Q: The target is 50S ribosomal protein L22, with this sequence: MLRYAYKPKSSRNAKAYGYGLRISRKHSQEICRKLRGMRLDKAKKFLEDLLEKRVSLNGKYYTKAAGEILKLLKSAEKNAEAKGLELEKLFVHLSAHRGWTFRRPRRFKLRGQTQRITHIQVVLEER

The starting binder is a nanobody, numbered sequentially along its chain: DVQLVESGGGSVQAGGSLRLSCAASGKTDGIKYMGWFRQAPGKEREGVAAGDRRDGIMYYADSVKGRFTVSLDNAENTVYLQMNSLKPEDTALYYCAASVNPSDYEEFRRNPDYWGQGTQVTVSS

Here is the predicted structure of the unmutated complex.
Amino acid sequence: MLRYAYKPKSSRNAKAYGYGLRISRKHSQEICRKLRGMRLDKAKKFLEDLLEKRVSLNGKYYTKAAGEILKLLKSAEKNAEAKGLELEKLFVHLSAHRGWTFRRPRRFKLRGQTQRITHIQVVLEER
Amino acid sequence: DVQLVESGGGSVQAGGSLRLSCAASGKTDGIKYMGWFRQAPGKEREGVAAGDRRDGIMYYADSVKGRFTVSLDNAENTVYLQMNSLKPEDTALYYCAASVNPSDYEEFRRNPDYWGQGTQVTVSS
Repeated sequence: MLRYAYKPKSSRNAKAYGYGLRISRKHSQEICRKLRGMRLDKAKKFLEDLLEKRVSLNGKYYTKAAGEILKLLKSAEKNAEAKGLELEKLFVHLSAHRGWTFRRPRRFKLRGQTQRITHIQVVLEER
Repeated sequence: DVQLVESGGGSVQAGGSLRLSCAASGKTDGIKYMGWFRQAPGKEREGVAAGDRRDGIMYYADSVKGRFTVSLDNAENTVYLQMNSLKPEDTALYYCAASVNPSDYEEFRRNPDYWGQGTQVTVSS
């Protein structure tokens, strides 16, 4: 059972979890730091703007991480909608964690290649 | 008060590049946004690109995204605009602008506190 790093203060919350994402943990953490505490609508707009290159963060667009995090926010939003939460009052809490490295293929050795695995937790909380 | 001085304008053929600079002097410690606007003949002035000095977010108009890059040098109180893949439609008078503590980028874009005198950019076919 996976535990969320953020513990909501209210039962009016919804969650989503991205397990085993093949994206940079460092890039994901930069985005999570920027989005933490944002309104959901603002957070989605920021990620869309990054993907469309209307904004950049620290000189970068973070395309792979931004895309995956946006998918997770939309998933959490659907969960919030299903719970009857007021979407306009939702605020974002995100964390990105290093995934455990999977066992390397023992056949057809691909030496020097490492898969980067990141887990991302999303909590949307009504305020 | 804040004074803004632009440089780097000129003429270039389509597909070319130019780099604009704008240095701020005076009471610069309070400036949050520095950026670029442009005005083509017969058109209204429009925002081009800007940077937030605190959080490192750079903003771009749709017409220039992917082609122009804004950057900041906070130690020199200077904003730059690298303009690549220039088109004749980019021909305009380019102005540097700055604001102290606007609530967000949209407030900066609508009503900057300080303006430079402008530098001409001309892109020929």

A: All structures here are computed, and each change in binding reflects how a structure prediction model rates that variant's interface, not a measurement.

Q: In the binder's CDR2, I57 rests against the target's K34, F46 and V55. What does I57R do?

A: It is predicted to destabilize the complex severely, and the model cannot place the mutant with confidence. Arginine probably fits poorly because it brings a long, positively charged side chain to a largely nonpolar patch beside a lysine. The starting design remains the reference, against which each mutant is built and compared.

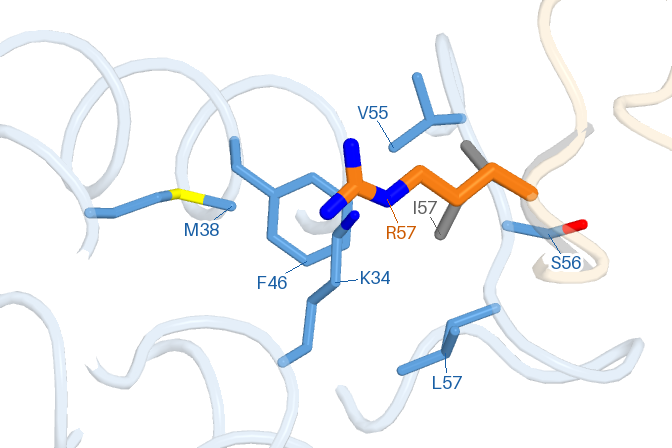
I57R laid onto the reference pose near target K34, F46 and V55, with the old side chain gray, the new one orange and target residues blue. Each close-up shows one of several predicted models, with close polar atoms joined by dashes; the discussion ignores those that don't recur across predictions.

Q: The binder's N101, in CDR3, has no consistent contact with the target. How does N101S fare?

A: The substitution is computed to be about neutral and is not kept. Serine makes no lasting contact either, so the interface seems indifferent to this exchange of small polar residues.

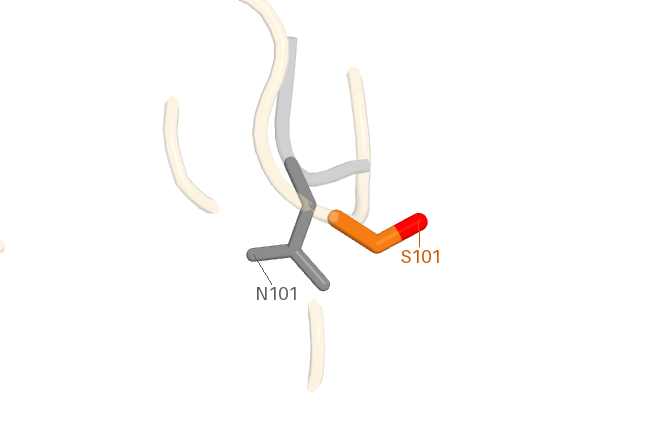
N101S, with no target residue near enough to draw.

Q: Binder Y59, in CDR2, lies against V55 on a target strand. What happens with Y59G?

A: This is computed to be highly unfavorable, and no reliable pose emerges. Glycine removes the ring that covered V55 and makes the backbone more flexible, either of which could undermine the fit.

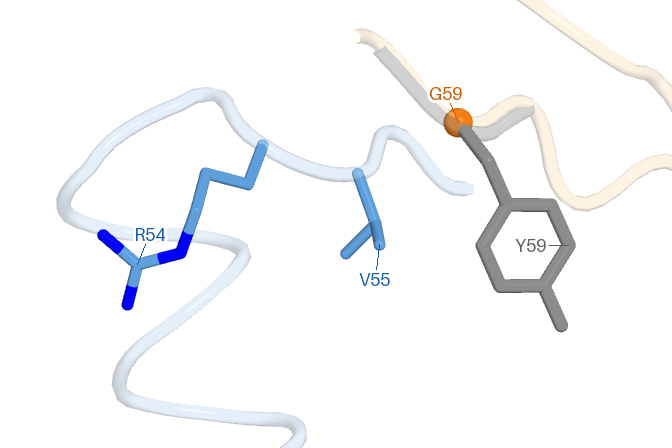
Y59G laid onto the reference pose beside target R54 and V55.

Q: D55 in the binder's CDR2 forms a salt bridge with K34 on a target helix. What about D55P?

A: A large destabilization of the complex is predicted, leaving the binding mode uncertain. Proline has no charge to pair with the lysine, and its ring restricts the backbone, so it may both remove an anchor and distort the loop.

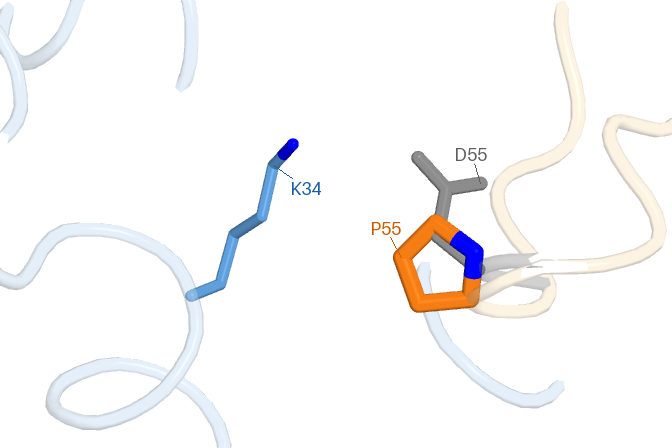
D55P with target K34.

Q: Suppose binder I57, which touches target K34, F46 and V55, becomes aromatic with I57Y?

A: The result is computed to be strongly unfavorable, with no trustworthy placement on the target. An aromatic ring can pair well with a phenylalanine, but it needs room, and tyrosine is probably too bulky for the space beside F46.

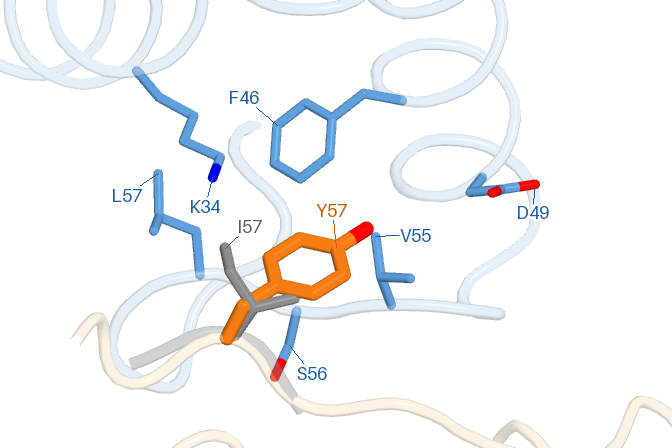
I57Y laid onto the reference pose among target K34, F46, D49 and V55.

Q: Y59L puts an aliphatic side chain where the binder's tyrosine meets target V55. How does that compare?

A: Leucine is predicted to destabilize the complex greatly, and the model settles on no convincing pose. Since glycine also does badly here, the position seems to need more than just a hydrophobic side chain. The broad, flat ring of tyrosine may be what matters, though these mutants do not separate it from the hydroxyl.

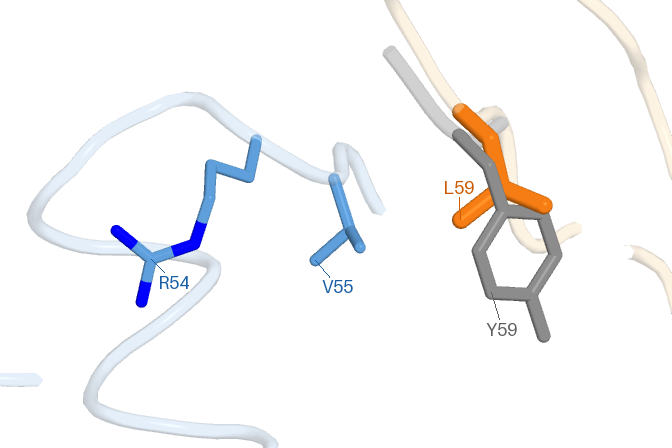
Y59L beside target R54 and V55.

Q: The binder's G56, in CDR2, makes a main-chain hydrogen bond with the backbone of N58 in a target loop. What is the effect of G56Y?

A: Predicted stability is essentially unchanged, so the reference stays. Tyrosine preserves the backbone bond and adds no new contact. There appears to be room for a large side chain here, but bulk alone gains nothing.

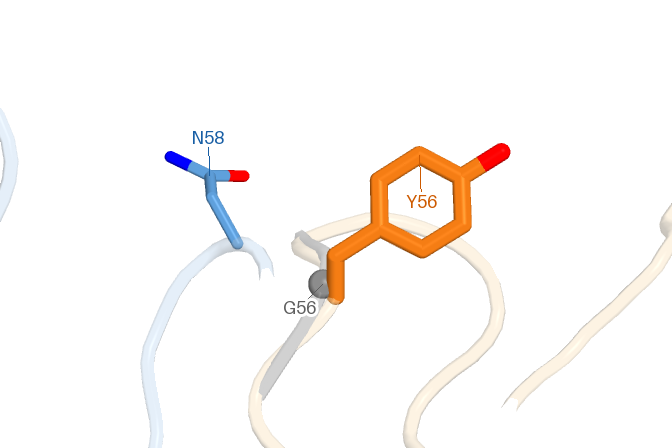
G56Y next to target N58.

Q: And G56N, at the same binder glycine that bonds to the backbone of target N58?

A: That substitution is computed to be favorable, and the mutant becomes the reference. The backbone bond persists, and the new asparagine makes a further hydrogen bond with target N58. An amide can both donate and accept hydrogen bonds, which suits a partner of the same kind and probably explains why it helps where tyrosine does not. Next door, binder I57 loses touch with target V55.

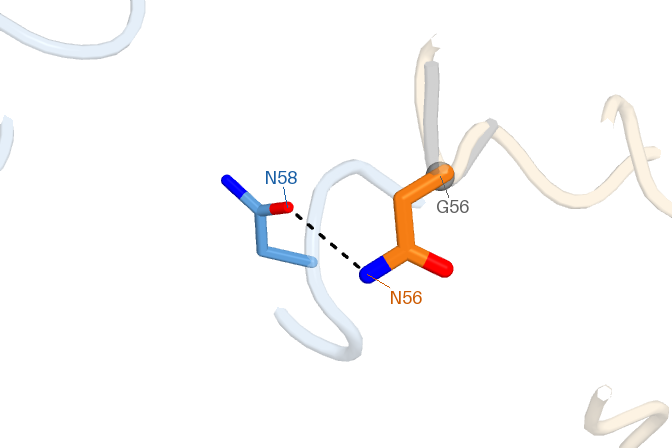
G56N next to target N58.

Q: With N56 in place, binder I57 sits against target K34 and F46. What does I57V do?

A: It is predicted to stabilize the complex, so the reference now carries both G56N and I57V. Valine stays against F46 but no longer packs against K34. The contacts alone do not explain the gain. One possibility is that valine, still nonpolar and β-branched but one carbon smaller, lets CDR2 settle more comfortably along the target strand.

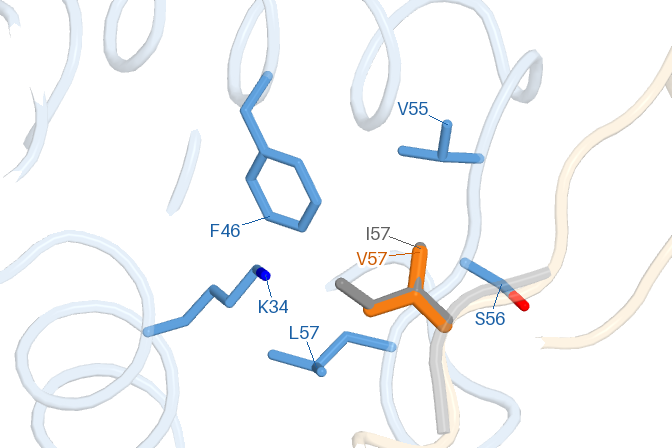
I57V among target K34, F46, V55, S56 and L57.

Q: Binder V57 now leans on target F46. How does the smaller, polar side chain of V57S fare?

A: Serine is computed to be unfavorable, and valine stays. The new residue only grazes target K34, V55, S56 and L57, and the packing on F46 from this position is gone.

The surrounding interface shifts too. Binder D55 gains packing with target K34, binder Y59 reaches target F46, and binder D104 forms a salt bridge with target K42. Meanwhile, in the binder's framework, Y60 stops packing against target R54, and K65 loses both its salt bridge to target E52 and its packing with K53. The new contacts evidently do not make up for the losses, which suggests that a nonpolar group at 57 helps hold the whole arrangement.

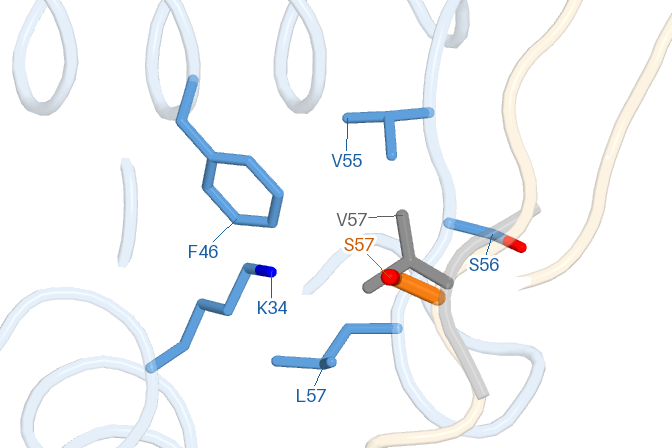
V57S among target K34, F46, V55, S56 and L57.

Q: F108, in the binder's CDR3, has no persistent contact with the target. What does F108Y change?

A: Almost nothing in the predicted stability of the complex, and it is not carried forward. Tyrosine also makes no regular contact, so the added hydroxyl apparently finds no partner on the target.

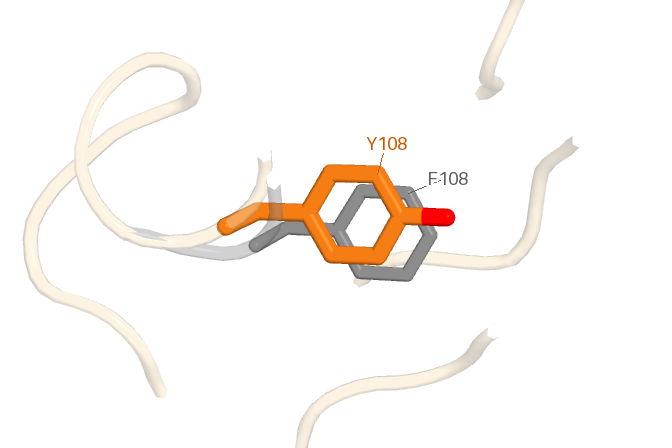
F108Y, with no target residue within drawing range.

Q: In CDR2, binder M58 is hydrogen-bonded backbone to backbone with S56 of the target strand. What about M58T?

A: The mutant is predicted to destabilize the complex, so M58 is retained. Threonine keeps the backbone bond and even adds a hydrogen bond to S56, so the contacts do not account for the decline. Methionine's long, flexible side chain may support the local structure in a way that a shorter, branched one cannot. An extra hydrogen bond need not be a net gain.

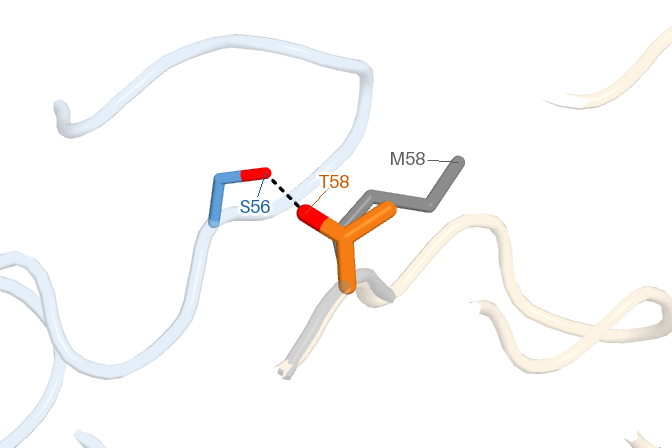
M58T beside target S56.

Q: D55I puts a hydrophobic residue in place of the binder aspartate that pairs with target K34. What is the outcome?

A: It is computed to be very unfavorable. Isoleucine merely brushes target K34 and L57, and the salt bridge disappears. Proline loses heavily here too, and the lack of a negative charge is the likely common cause.

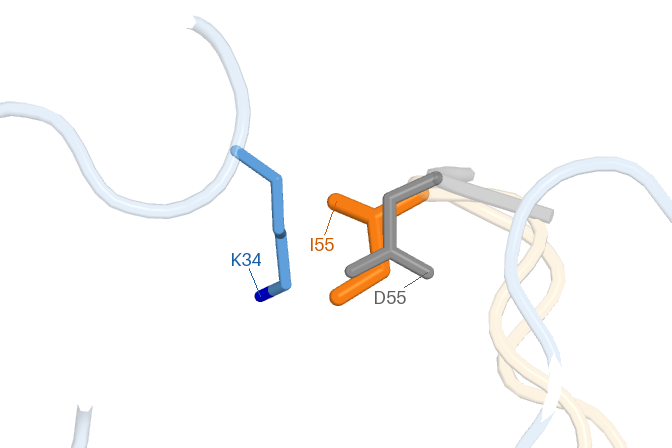
D55I with target K34.

Q: In the current reference, binder V57 contacts target F46. What does V57Y give in this background?

A: A sharp loss of stability is predicted, with no dependable pose. This matches the result for tyrosine in the starting design, so having N56 next door does not appear to make room for the ring.

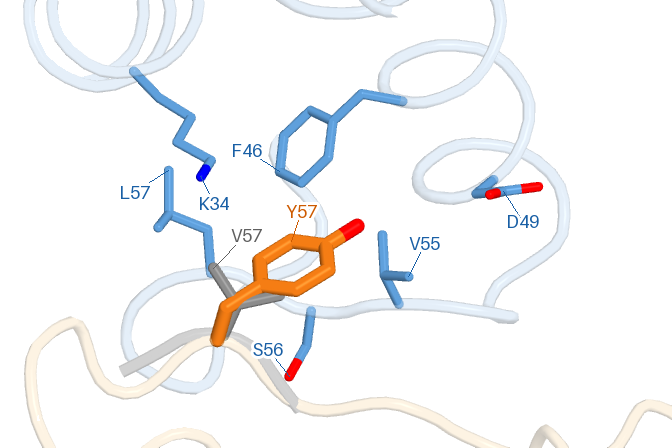
V57Y laid onto the reference pose among target K34, F46, D49 and V55.

Q: V57F offers target F46 a ring without the hydroxyl, in place of the binder valine that touches it. How does that do?

A: Phenylalanine, too, is computed to be strongly unfavorable, and the model is unsure where the binder sits. The hydroxyl is therefore unlikely to be tyrosine's main problem. Taken together, the substitutions at 57 point to a tight nonpolar site: arginine and the aromatics seem too large, serine too small or polar, isoleucine acceptable and valine the closest fit.

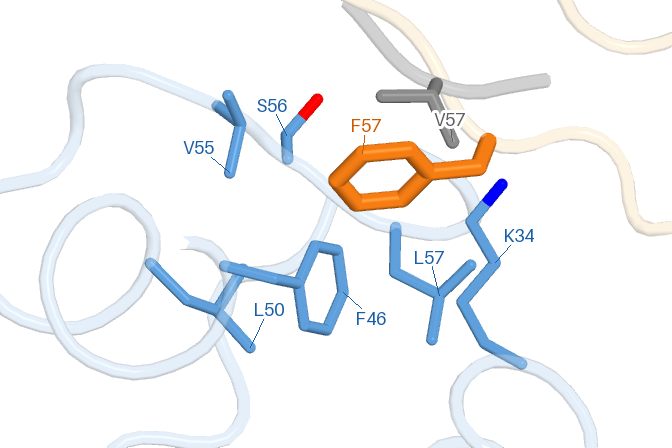
V57F among target K34, F46, L50 and V55.

Q: What about D55Y, which replaces the binder's salt-bridge partner for target K34 with an aromatic residue?

A: The prediction is a major destabilization of the complex. Tyrosine makes only glancing contact with target K34, L57 and N58. A ring can in principle attract a lysine's positive charge, but here it does not seem able to stand in for the carboxylate.

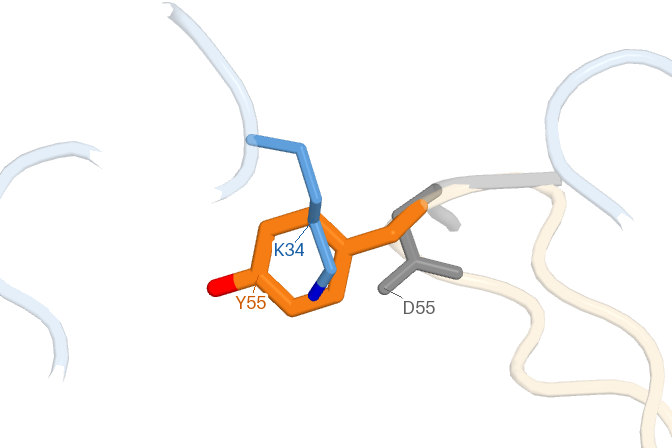
D55Y with target K34.

Q: M58L keeps a hydrophobic side chain at the binder position whose backbone bonds to target S56. How does it fare?

A: It is computed to be unfavorable and is set aside. The backbone bond survives, so again the contacts give no clear reason. Leucine and threonine are both branched and shorter than methionine, which hints that its reach or flexibility is useful.

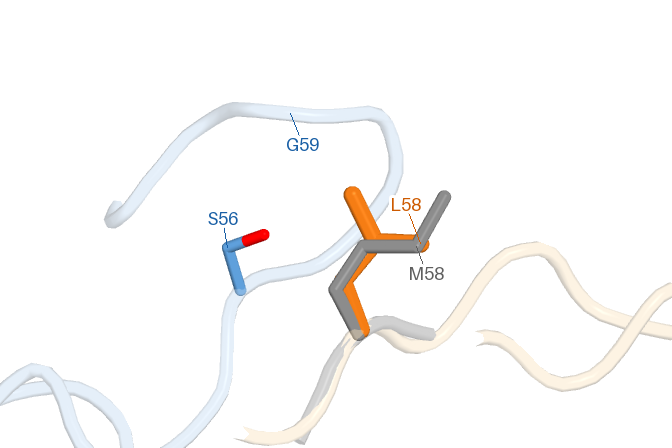
M58L near target S56 and G59.

Q: The binder's E107, in CDR3, has no stable contact with the target. What does E107D do?

A: The computed effect is negligible, and the reference is unchanged. Aspartate keeps the charge on a shorter side chain and likewise has no steady partner on the target.

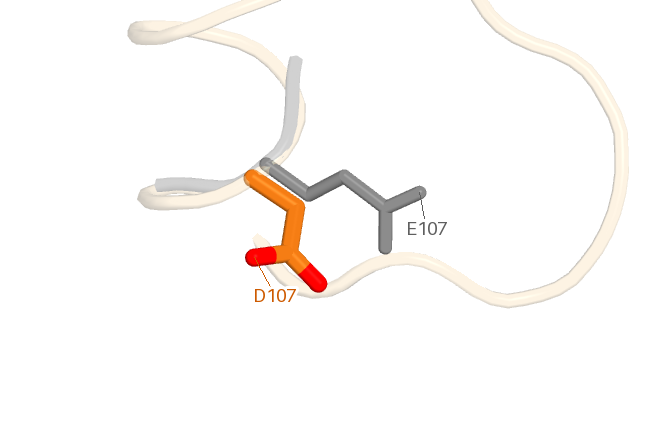
E107D, with no target residue close enough to show.

Q: Which design comes out best overall?

A: The one carrying G56N and I57V. It is predicted to form a far more stable complex than the starting design, though confidence in its modelled interface is only moderate. Its sequence is: DVQLVESGGGSVQAGGSLRLSCAASGKTDGIKYMGWFRQAPGKEREGVAAGDRRDNVMYYADSVKGRFTVSLDNAENTVYLQMNSLKPEDTALYYCAASVNPSDYEEFRRNPDYWGQGTQVTVSS

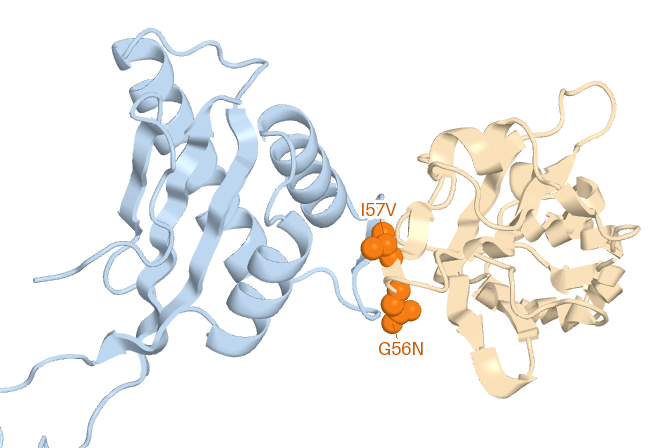
The whole final complex, with the target pale blue, the binder pale orange and the side chains changed from the start shown as orange spheres.

Q: What does this target want from a binder?

A: The predictions favor a CDR2 that runs along the target's V55 to L57 strand and its flanking residues, with backbone hydrogen bonds from binder N56, M58 and Y60 to target N58, S56 and R54, respectively.

On that scaffold, they favor aspartate at binder position 55 to pair with target K34, asparagine at 56 to hydrogen-bond and pack with target N58, and a compact nonpolar residue at 57, preferably valine, against target F46. Methionine is preferred at 58, for reasons the contacts leave open, and tyrosine at 59 to cover target V55.

The binder's framework completes the modelled interface. Y60 packs against target R54, D62 forms a salt bridge with that arginine, and K65 pairs with target E52 and rests against K53, although it also lies near the like charge of R54. These framework positions are not varied, so their best side chains remain unknown.

The predictions argue against removing the charge at binder position 55, placing a bulky or polar residue at 57, using threonine or leucine at 58, or giving up the ring at 59. Conservative substitutions at CDR3 positions 101, 107 and 108 make little difference to computed binding.